Designing a minibinder against a Barstar family protein

The binder covers a mostly helical surface of its target, a Barstar family protein from Cytophagales, where acidic side chains mingle with polar and nonpolar ones. Computation alone supplies every structure and binding effect described here; none is measured.

Target sequence: MNNLSICIPADFPEEFGVIKIDANKTKTLREFYEVMAEVFEFPDYFGFNLDSFDEMINDLSWIEDEKLAVYFENSESFLVNERNETKIITLLDMLDATCEDWKWMEEVDDELPKKSLLFGFSAGERIQDLLNKLS

Starting binder, 85 residues: SRIRERIDELKAEAEALIEQLPPSIREVYQHQFERAERFLAIIERQRRNGASAERYMRLLTKLADLLESLINRLRKAIALARAEQ

The binder meets this surface with its second and third helices and the loop just before the second. Mutations are always in the binder, and each mutant is built from and compared with the current lead, initially the starting design.

Problem: In which direction do Y29F and L66V push predicted binding?

Solution: Downward, so neither is kept. On the second helix, Y29 rests against target T90 and D93 and hydrogen bonds to D93. Phenylalanine lacks the hydroxyl and only grazes them. V66, on the third helix, still meets target W104. The lost hydrogen bond is a plausible cause, though the shorter valine may contribute.

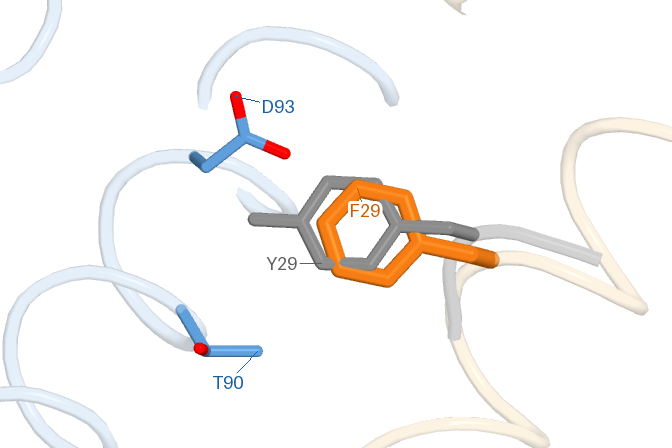
Y29F beside target T90 and D93, with the old side chain gray, the new one orange and target residues blue. The close-ups each come from a single predicted structure, whose polar contacts are dashed; the discussion ignores those that don't recur across predictions.

Problem: Are F39M and R58E likely to make the binder stickier?

Solution: No, likely less sticky, and the lead stands. M39, on the second helix, keeps phenylalanine's contacts with target D101 and W104 but loses M105. On the third helix, R58E breaks a salt bridge to target E107 and puts a negative charge near an acidic surface, which probably hurts.

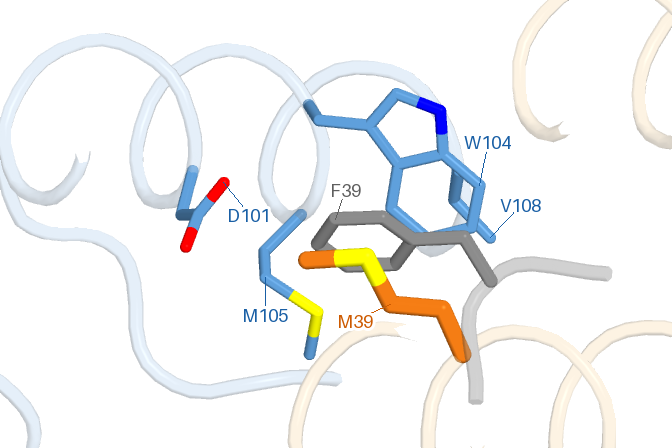
F39M with target D101, W104, M105 and V108.

Problem: What is the expected net effect on binding of R73Y and E84M?

Solution: A large net loss, so both are dropped. Y73, on the third helix, gains contact with target D93 and L134 and hydrogen bonds to D96. At that helix's tip, however, methionine cannot reproduce the hydrogen bonds from E84 to the backbone and side chain of target T86. Their loss may outweigh anything tyrosine adds.

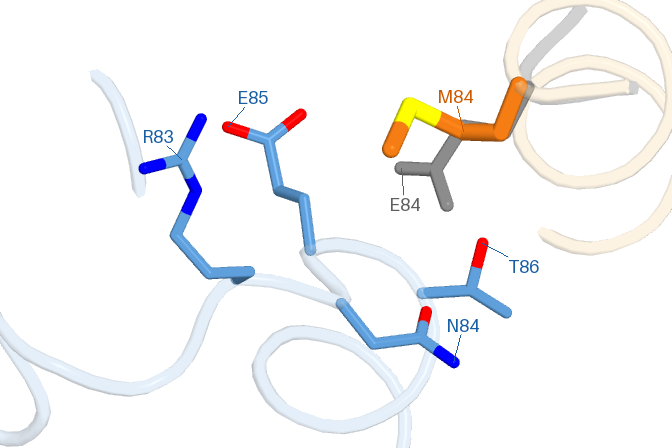
E84M with target R83, N84, E85 and T86.

Problem: With V28S and A81T, would the modelled complex be more or less stable?

Solution: Much less stable, and the lead is unchanged. V28, early in the second helix, sits against target L50, T90 and M94, while the small, polar serine reaches only L50. T81 gains contact with target T86, but the binder's L80 and E84 stop nestling against it. Uncovering the nonpolar patch is a likely cost.

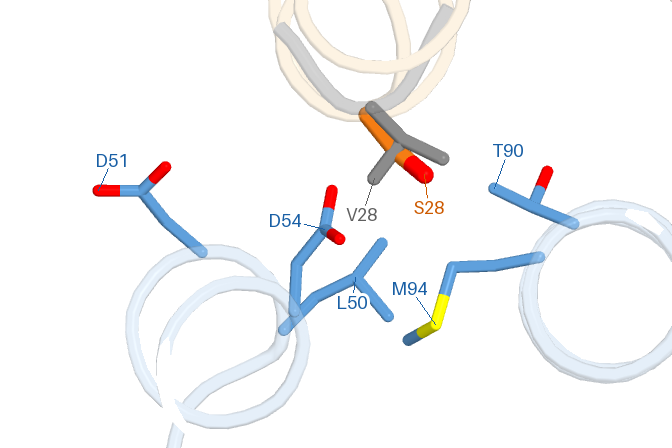
V28S with target L50, D51, D54, T90 and M94.

Problem: Is the V28K, R35K mutant predicted to be a weaker or stronger partner?

Solution: Far weaker, it appears, and it is discarded. It cannot be placed reliably on the target, so its contacts are unknown. V28K brings charge to a nonpolar patch, and R35K removes the branched guanidinium group that bridges target D54 and D101 from the second helix. Either could be responsible.

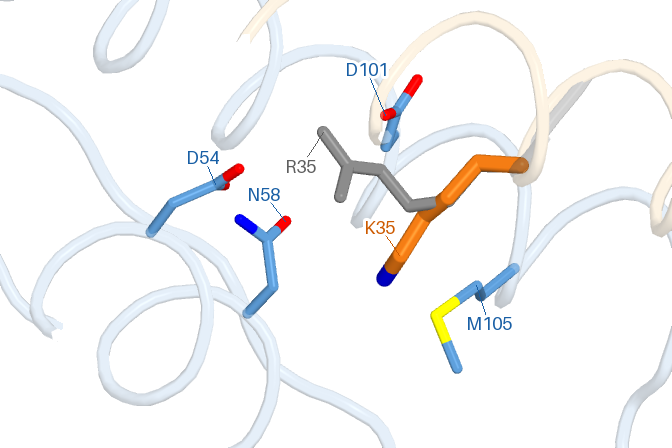
R35K, laid onto the current lead's pose, with target D54, N58, D101 and M105.

Problem: Which way do L59F and K76M move predicted binding?

Solution: Downward, so the lead stays. On the third helix, F59 extends leucine's contact with target E107 to W104 and V108, but the binder's R55 loses its hydrogen bond to the E107 backbone. Methionine also gives up the hydrogen bond from K76 to the backbone of target S135. The extra nonpolar contact apparently fails to compensate.

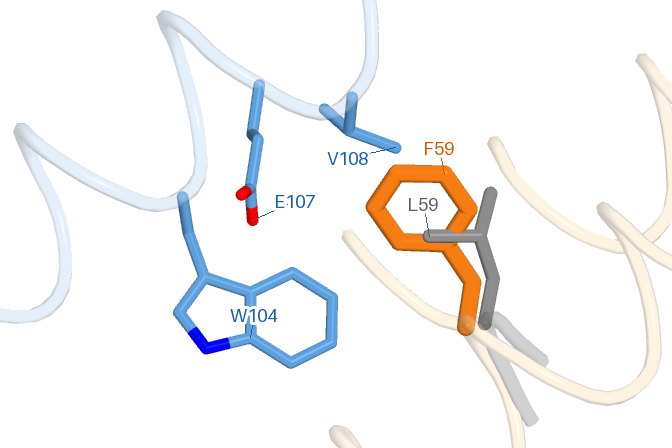
L59F with target W104, E107 and V108.

Problem: Are Q32A and L80I likely to make the binder stickier?

Solution: No, likely less sticky, and neither is retained. Alanine, on the second helix, is too short to keep glutamine's contact with target A97. Late in the third helix, isoleucine holds on to target I89 but loses T86, which leucine also covers. Both changes seem to loosen the fit.

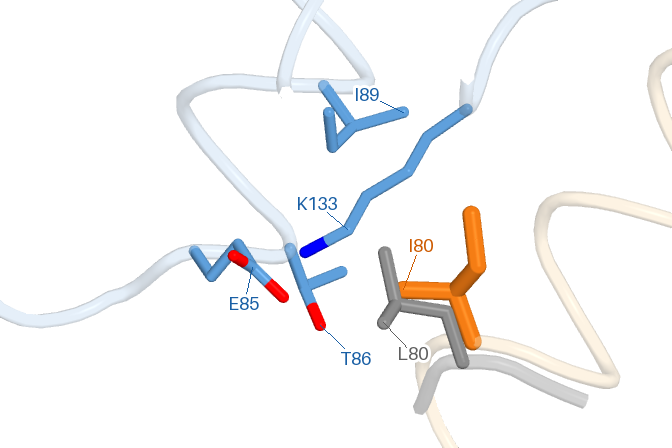
L80I with target E85, T86, I89 and K133.

Problem: What net effect on binding is computed for H31Q with I43F?

Solution: Essentially none, so the lead remains. On the second helix, Q31 preserves histidine's hydrogen bond to target D54 and adds one to the D51 backbone. F43 keeps target W104 and also reaches V108. Meanwhile, the binder's V28 loses target T90 and its Q32 loses target A97, so gains and losses may cancel.

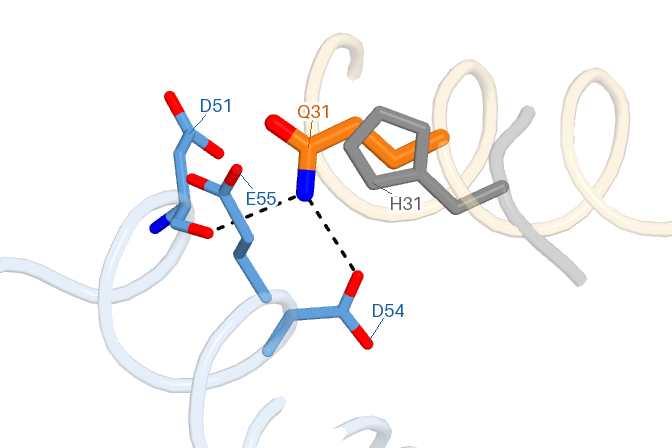
H31Q with target D51, D54 and E55.

Problem: Would L80Q and A81R make the modelled complex more or less stable?

Solution: Much less stable, and both are set aside. Polar Q80 gives up leucine's snug contact with target T86 and I89, and R81 finds no lasting partner. The binder's E84 also loses its hydrogen bond to the target T86 backbone, suggesting that the end of the third helix sits less securely.

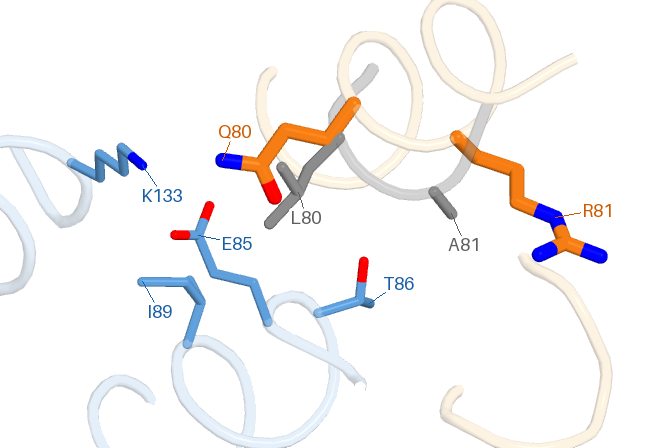
L80Q and A81R with target E85, T86, I89 and K133.

Problem: Is the E27G, E84Q mutant predicted to be a weaker or stronger partner?

Solution: Stronger, it appears, and it becomes the current lead. E27, early in the second helix, lies near target D51, and E84 near target E85, each pairing like charges. Glycine removes the first acid, while glutamine neutralizes the second and preserves the hydrogen bonds to target T86. Reduced repulsion is the likely explanation, though the two contributions cannot be separated.

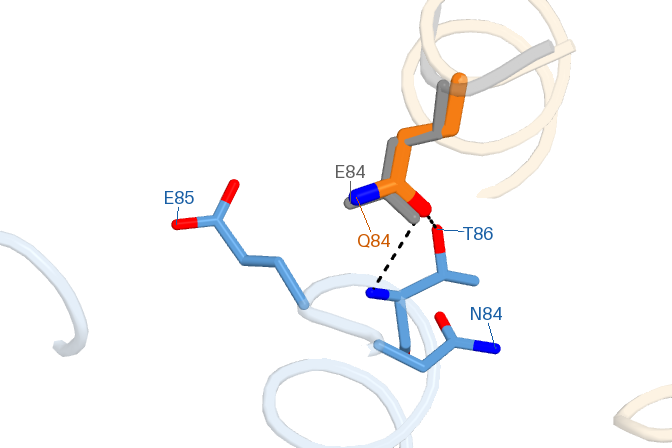
E84Q with target N84, E85 and T86.

Problem: In which direction do F39Y and Q84R push predicted binding?

Solution: Sharply downward, so the lead holds. Y39 hydrogen bonds to target D101 and stays against W104, but loses M105. R84 merely brushes target T86, forfeiting glutamine's hydrogen bonds. Positive charge near an acid apparently need not help when the side chain misses its partners.

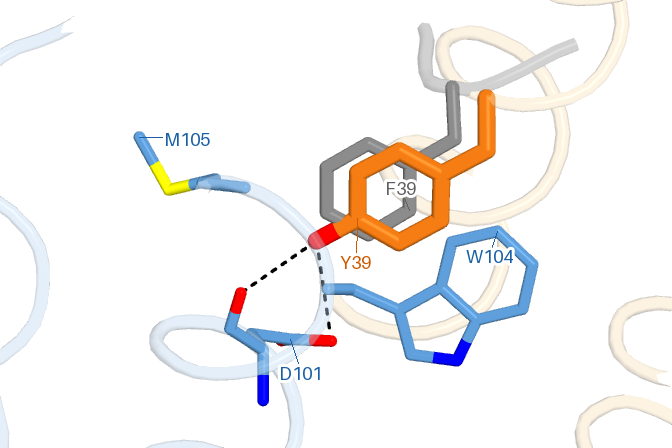
F39Y with target D101, W104 and M105.

Problem: Are Y29V and L66V likely to make the binder stickier?

Solution: No, likely far less sticky, and neither is kept. No dependable binding arrangement emerges. Valine lacks the ring and hydroxyl that Y29 presents to target T90 and D93, and V66 offers target W104 less surface. The earlier Y29F, L66V mutant suffers less, hinting that the ring matters, although it comes from a different lead.

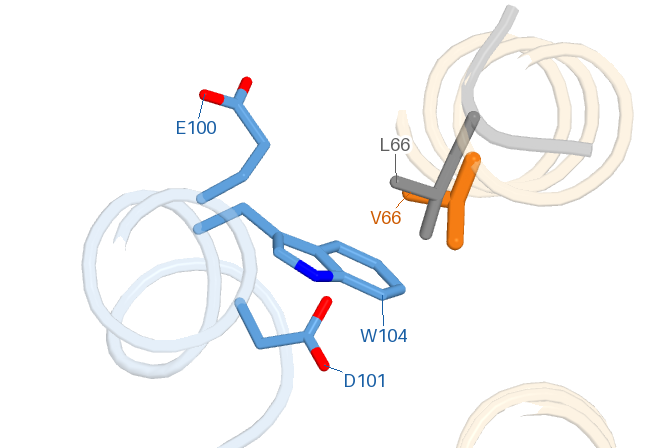
L66V with target E100, D101 and W104.

Problem: What is the expected net effect on binding of F39K and A77V?

Solution: A net gain, and both enter the current lead. K39 forms a salt bridge with target D101 while lying against W104, a combination suited to lysine's charged tip and nonpolar stem. On the third helix, V77 lightly touches target T86 and T90, where alanine has no lasting contact. The salt bridge is an attractive explanation, but valine may share the credit.

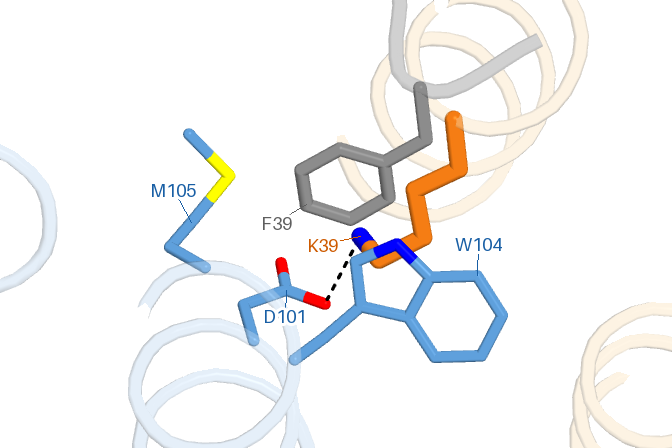
F39K with target D101, W104 and M105.

Problem: With G27H and V28P, would the modelled complex be more or less stable?

Solution: Less stable, so the lead is unchanged. H27 hydrogen bonds to target D51, which glycine hardly reaches, and P28 adds target L50 to valine's T90 and M94. These contacts do not explain the decline, though proline might disturb the start of the helix.

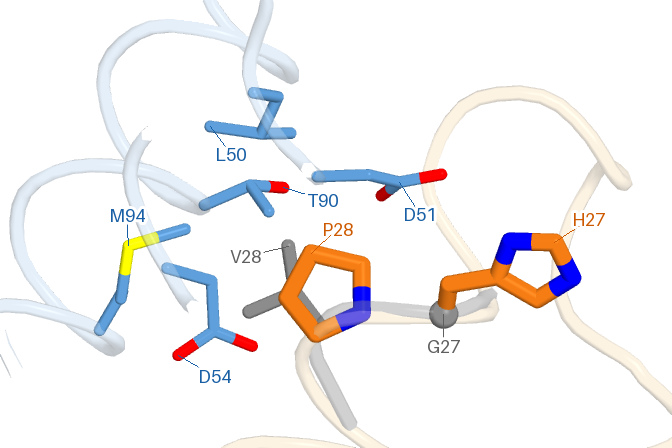
V28P and G27H with target L50, D51, D54, T90 and M94.

Problem: Is the L63F, Q84Y mutant predicted to be a weaker or stronger partner?

Solution: Weaker, it appears, and it is dropped. F63, on the third helix, only skims target W104, just as leucine does. Y84 loses glutamine's hydrogen bonds to target T86. Methionine and arginine lose them too, so this is the more probable cause.

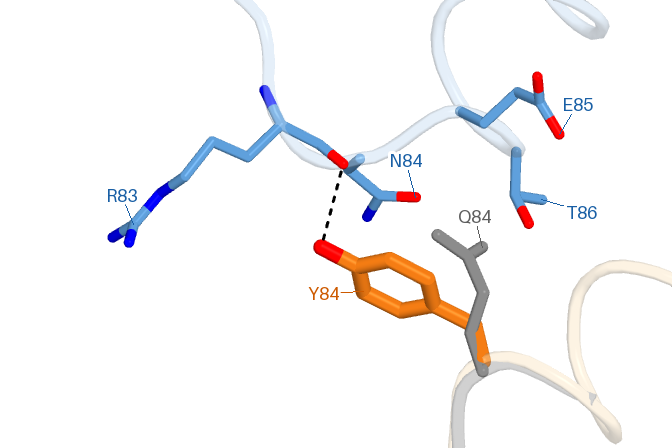
Q84Y with target R83, N84, E85 and T86.

Problem: Which way do I25Y and R58H move predicted binding?

Solution: Downward, and the lead stays. In the loop, Y25 keeps isoleucine's contact with target T90, adds T86 and K87, and hydrogen bonds to N84. H58 replaces arginine's salt bridge to target E107 with a hydrogen bond. Losing that charge pair may outweigh the loop's gains.

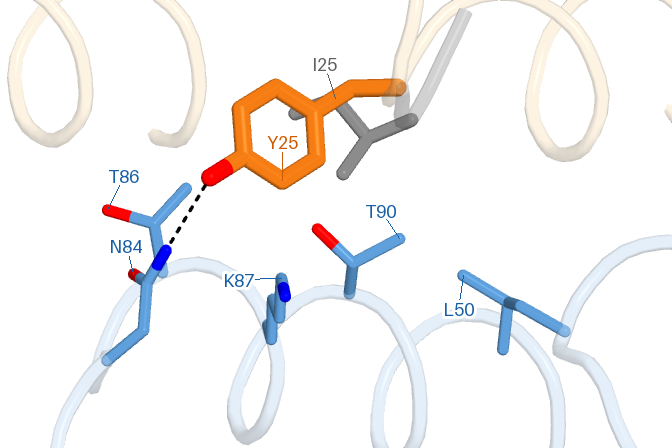
I25Y with target L50, N84, T86, K87 and T90.

Problem: Are K62S and S69T likely to make the binder stickier?

Solution: Yes, likely stickier, and this mutant becomes the current lead. On the third helix, K62 lies against target W104 and forms a salt bridge with E107, whereas S62 hydrogen bonds to W104. Position 69 has no lasting target contact before or after. Elsewhere, the binder's Y29 gains a hydrogen bond to target T90, and its R73 a salt bridge to target D96, so the benefit may be partly indirect.

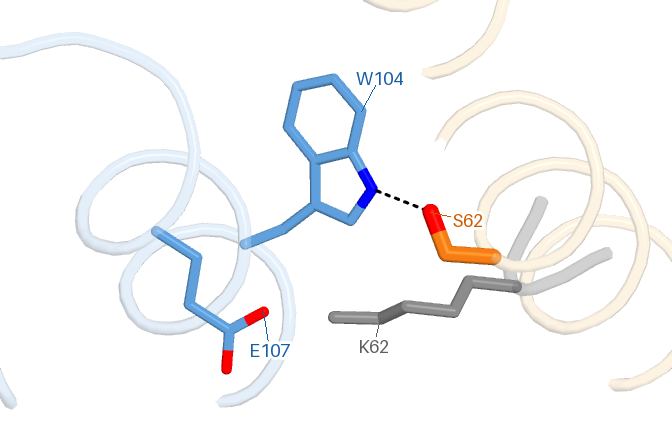
K62S with target W104 and E107.

Problem: What net effect on binding is computed for G27S with V28L?

Solution: A net loss, so neither is kept. S27 adds a hydrogen bond to target D51, and L28 reaches target L50 and D51 as well as valine's T90 and M94. However, the binder's H31 loses its hydrogen bond to target D54. The added bulk may nudge this stretch of helix out of position.

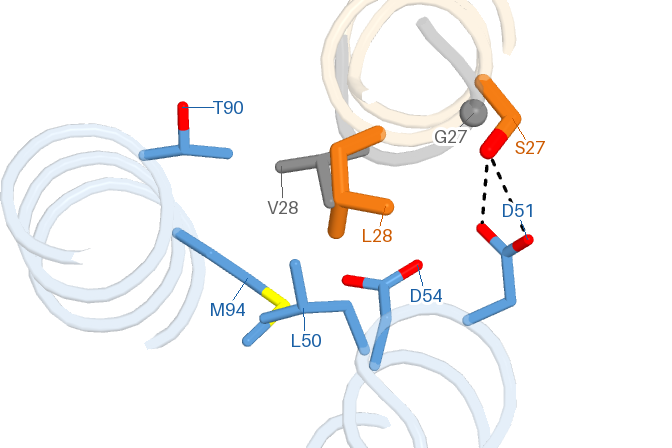
V28L and G27S with target L50, D51, D54, T90 and M94.

Problem: Would R55K and L66I make the modelled complex more or less stable?

Solution: About equally stable, and the lead stands. Early in the third helix, K55 loses arginine's hydrogen bond to the backbone of target V108. I66 keeps target W104 but loses E100. The binder's I42 trades target M105 for W104 and L112, which may offset those losses.

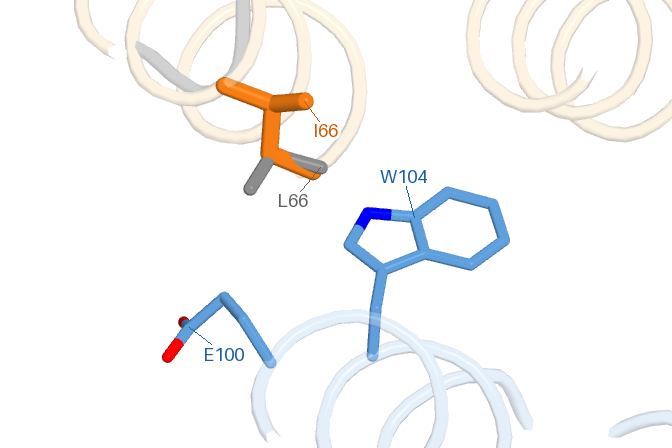
L66I with target E100 and W104.

The best design overall carries E27G, F39K, K62S, S69T, A77V and E84Q. It is predicted to bind far better than the starting design, with a confidently modelled interface.

Final binder: SRIRERIDELKAEAEALIEQLPPSIRGVYQHQFERAERKLAIIERQRRNGASAERYMRLLTSLADLLETLINRLRKVIALARAQQ

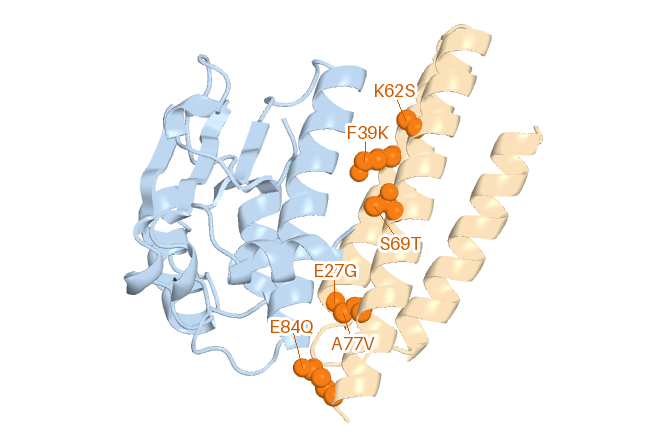
The whole final complex, with the target pale blue, the binder pale orange and side chains that differ from the start as orange spheres.

Because the mutations come in pairs, preferences at single positions remain inferences. The predictions favor a binder that meets this target's acids with well-placed positive charges: R35 between target D54 and D101, K39 at target D101, and R73 at target D96. They also favor hydrogen bonds from Y29 to target T90 and D93, H31 (or perhaps glutamine) to target D54, S62 to target W104, K76 to the target S135 backbone, and Q84 to target T86.

The preferred nonpolar contacts come from side chains of modest size: I25 at target T90, V28 at target T90 and M94, I43 and L66 at target W104, and L80 at target T86 and I89.

The predictions argue against acids at binder positions 27, 58 and 84, polar or charged replacements for V28 and L80, stripping Y29 of its hydroxyl or ring, and any residue at 84 that cannot hydrogen bond to target T86. Added bulk deserves caution too, since extra contacts often come with no predicted gain when an existing polar link is lost.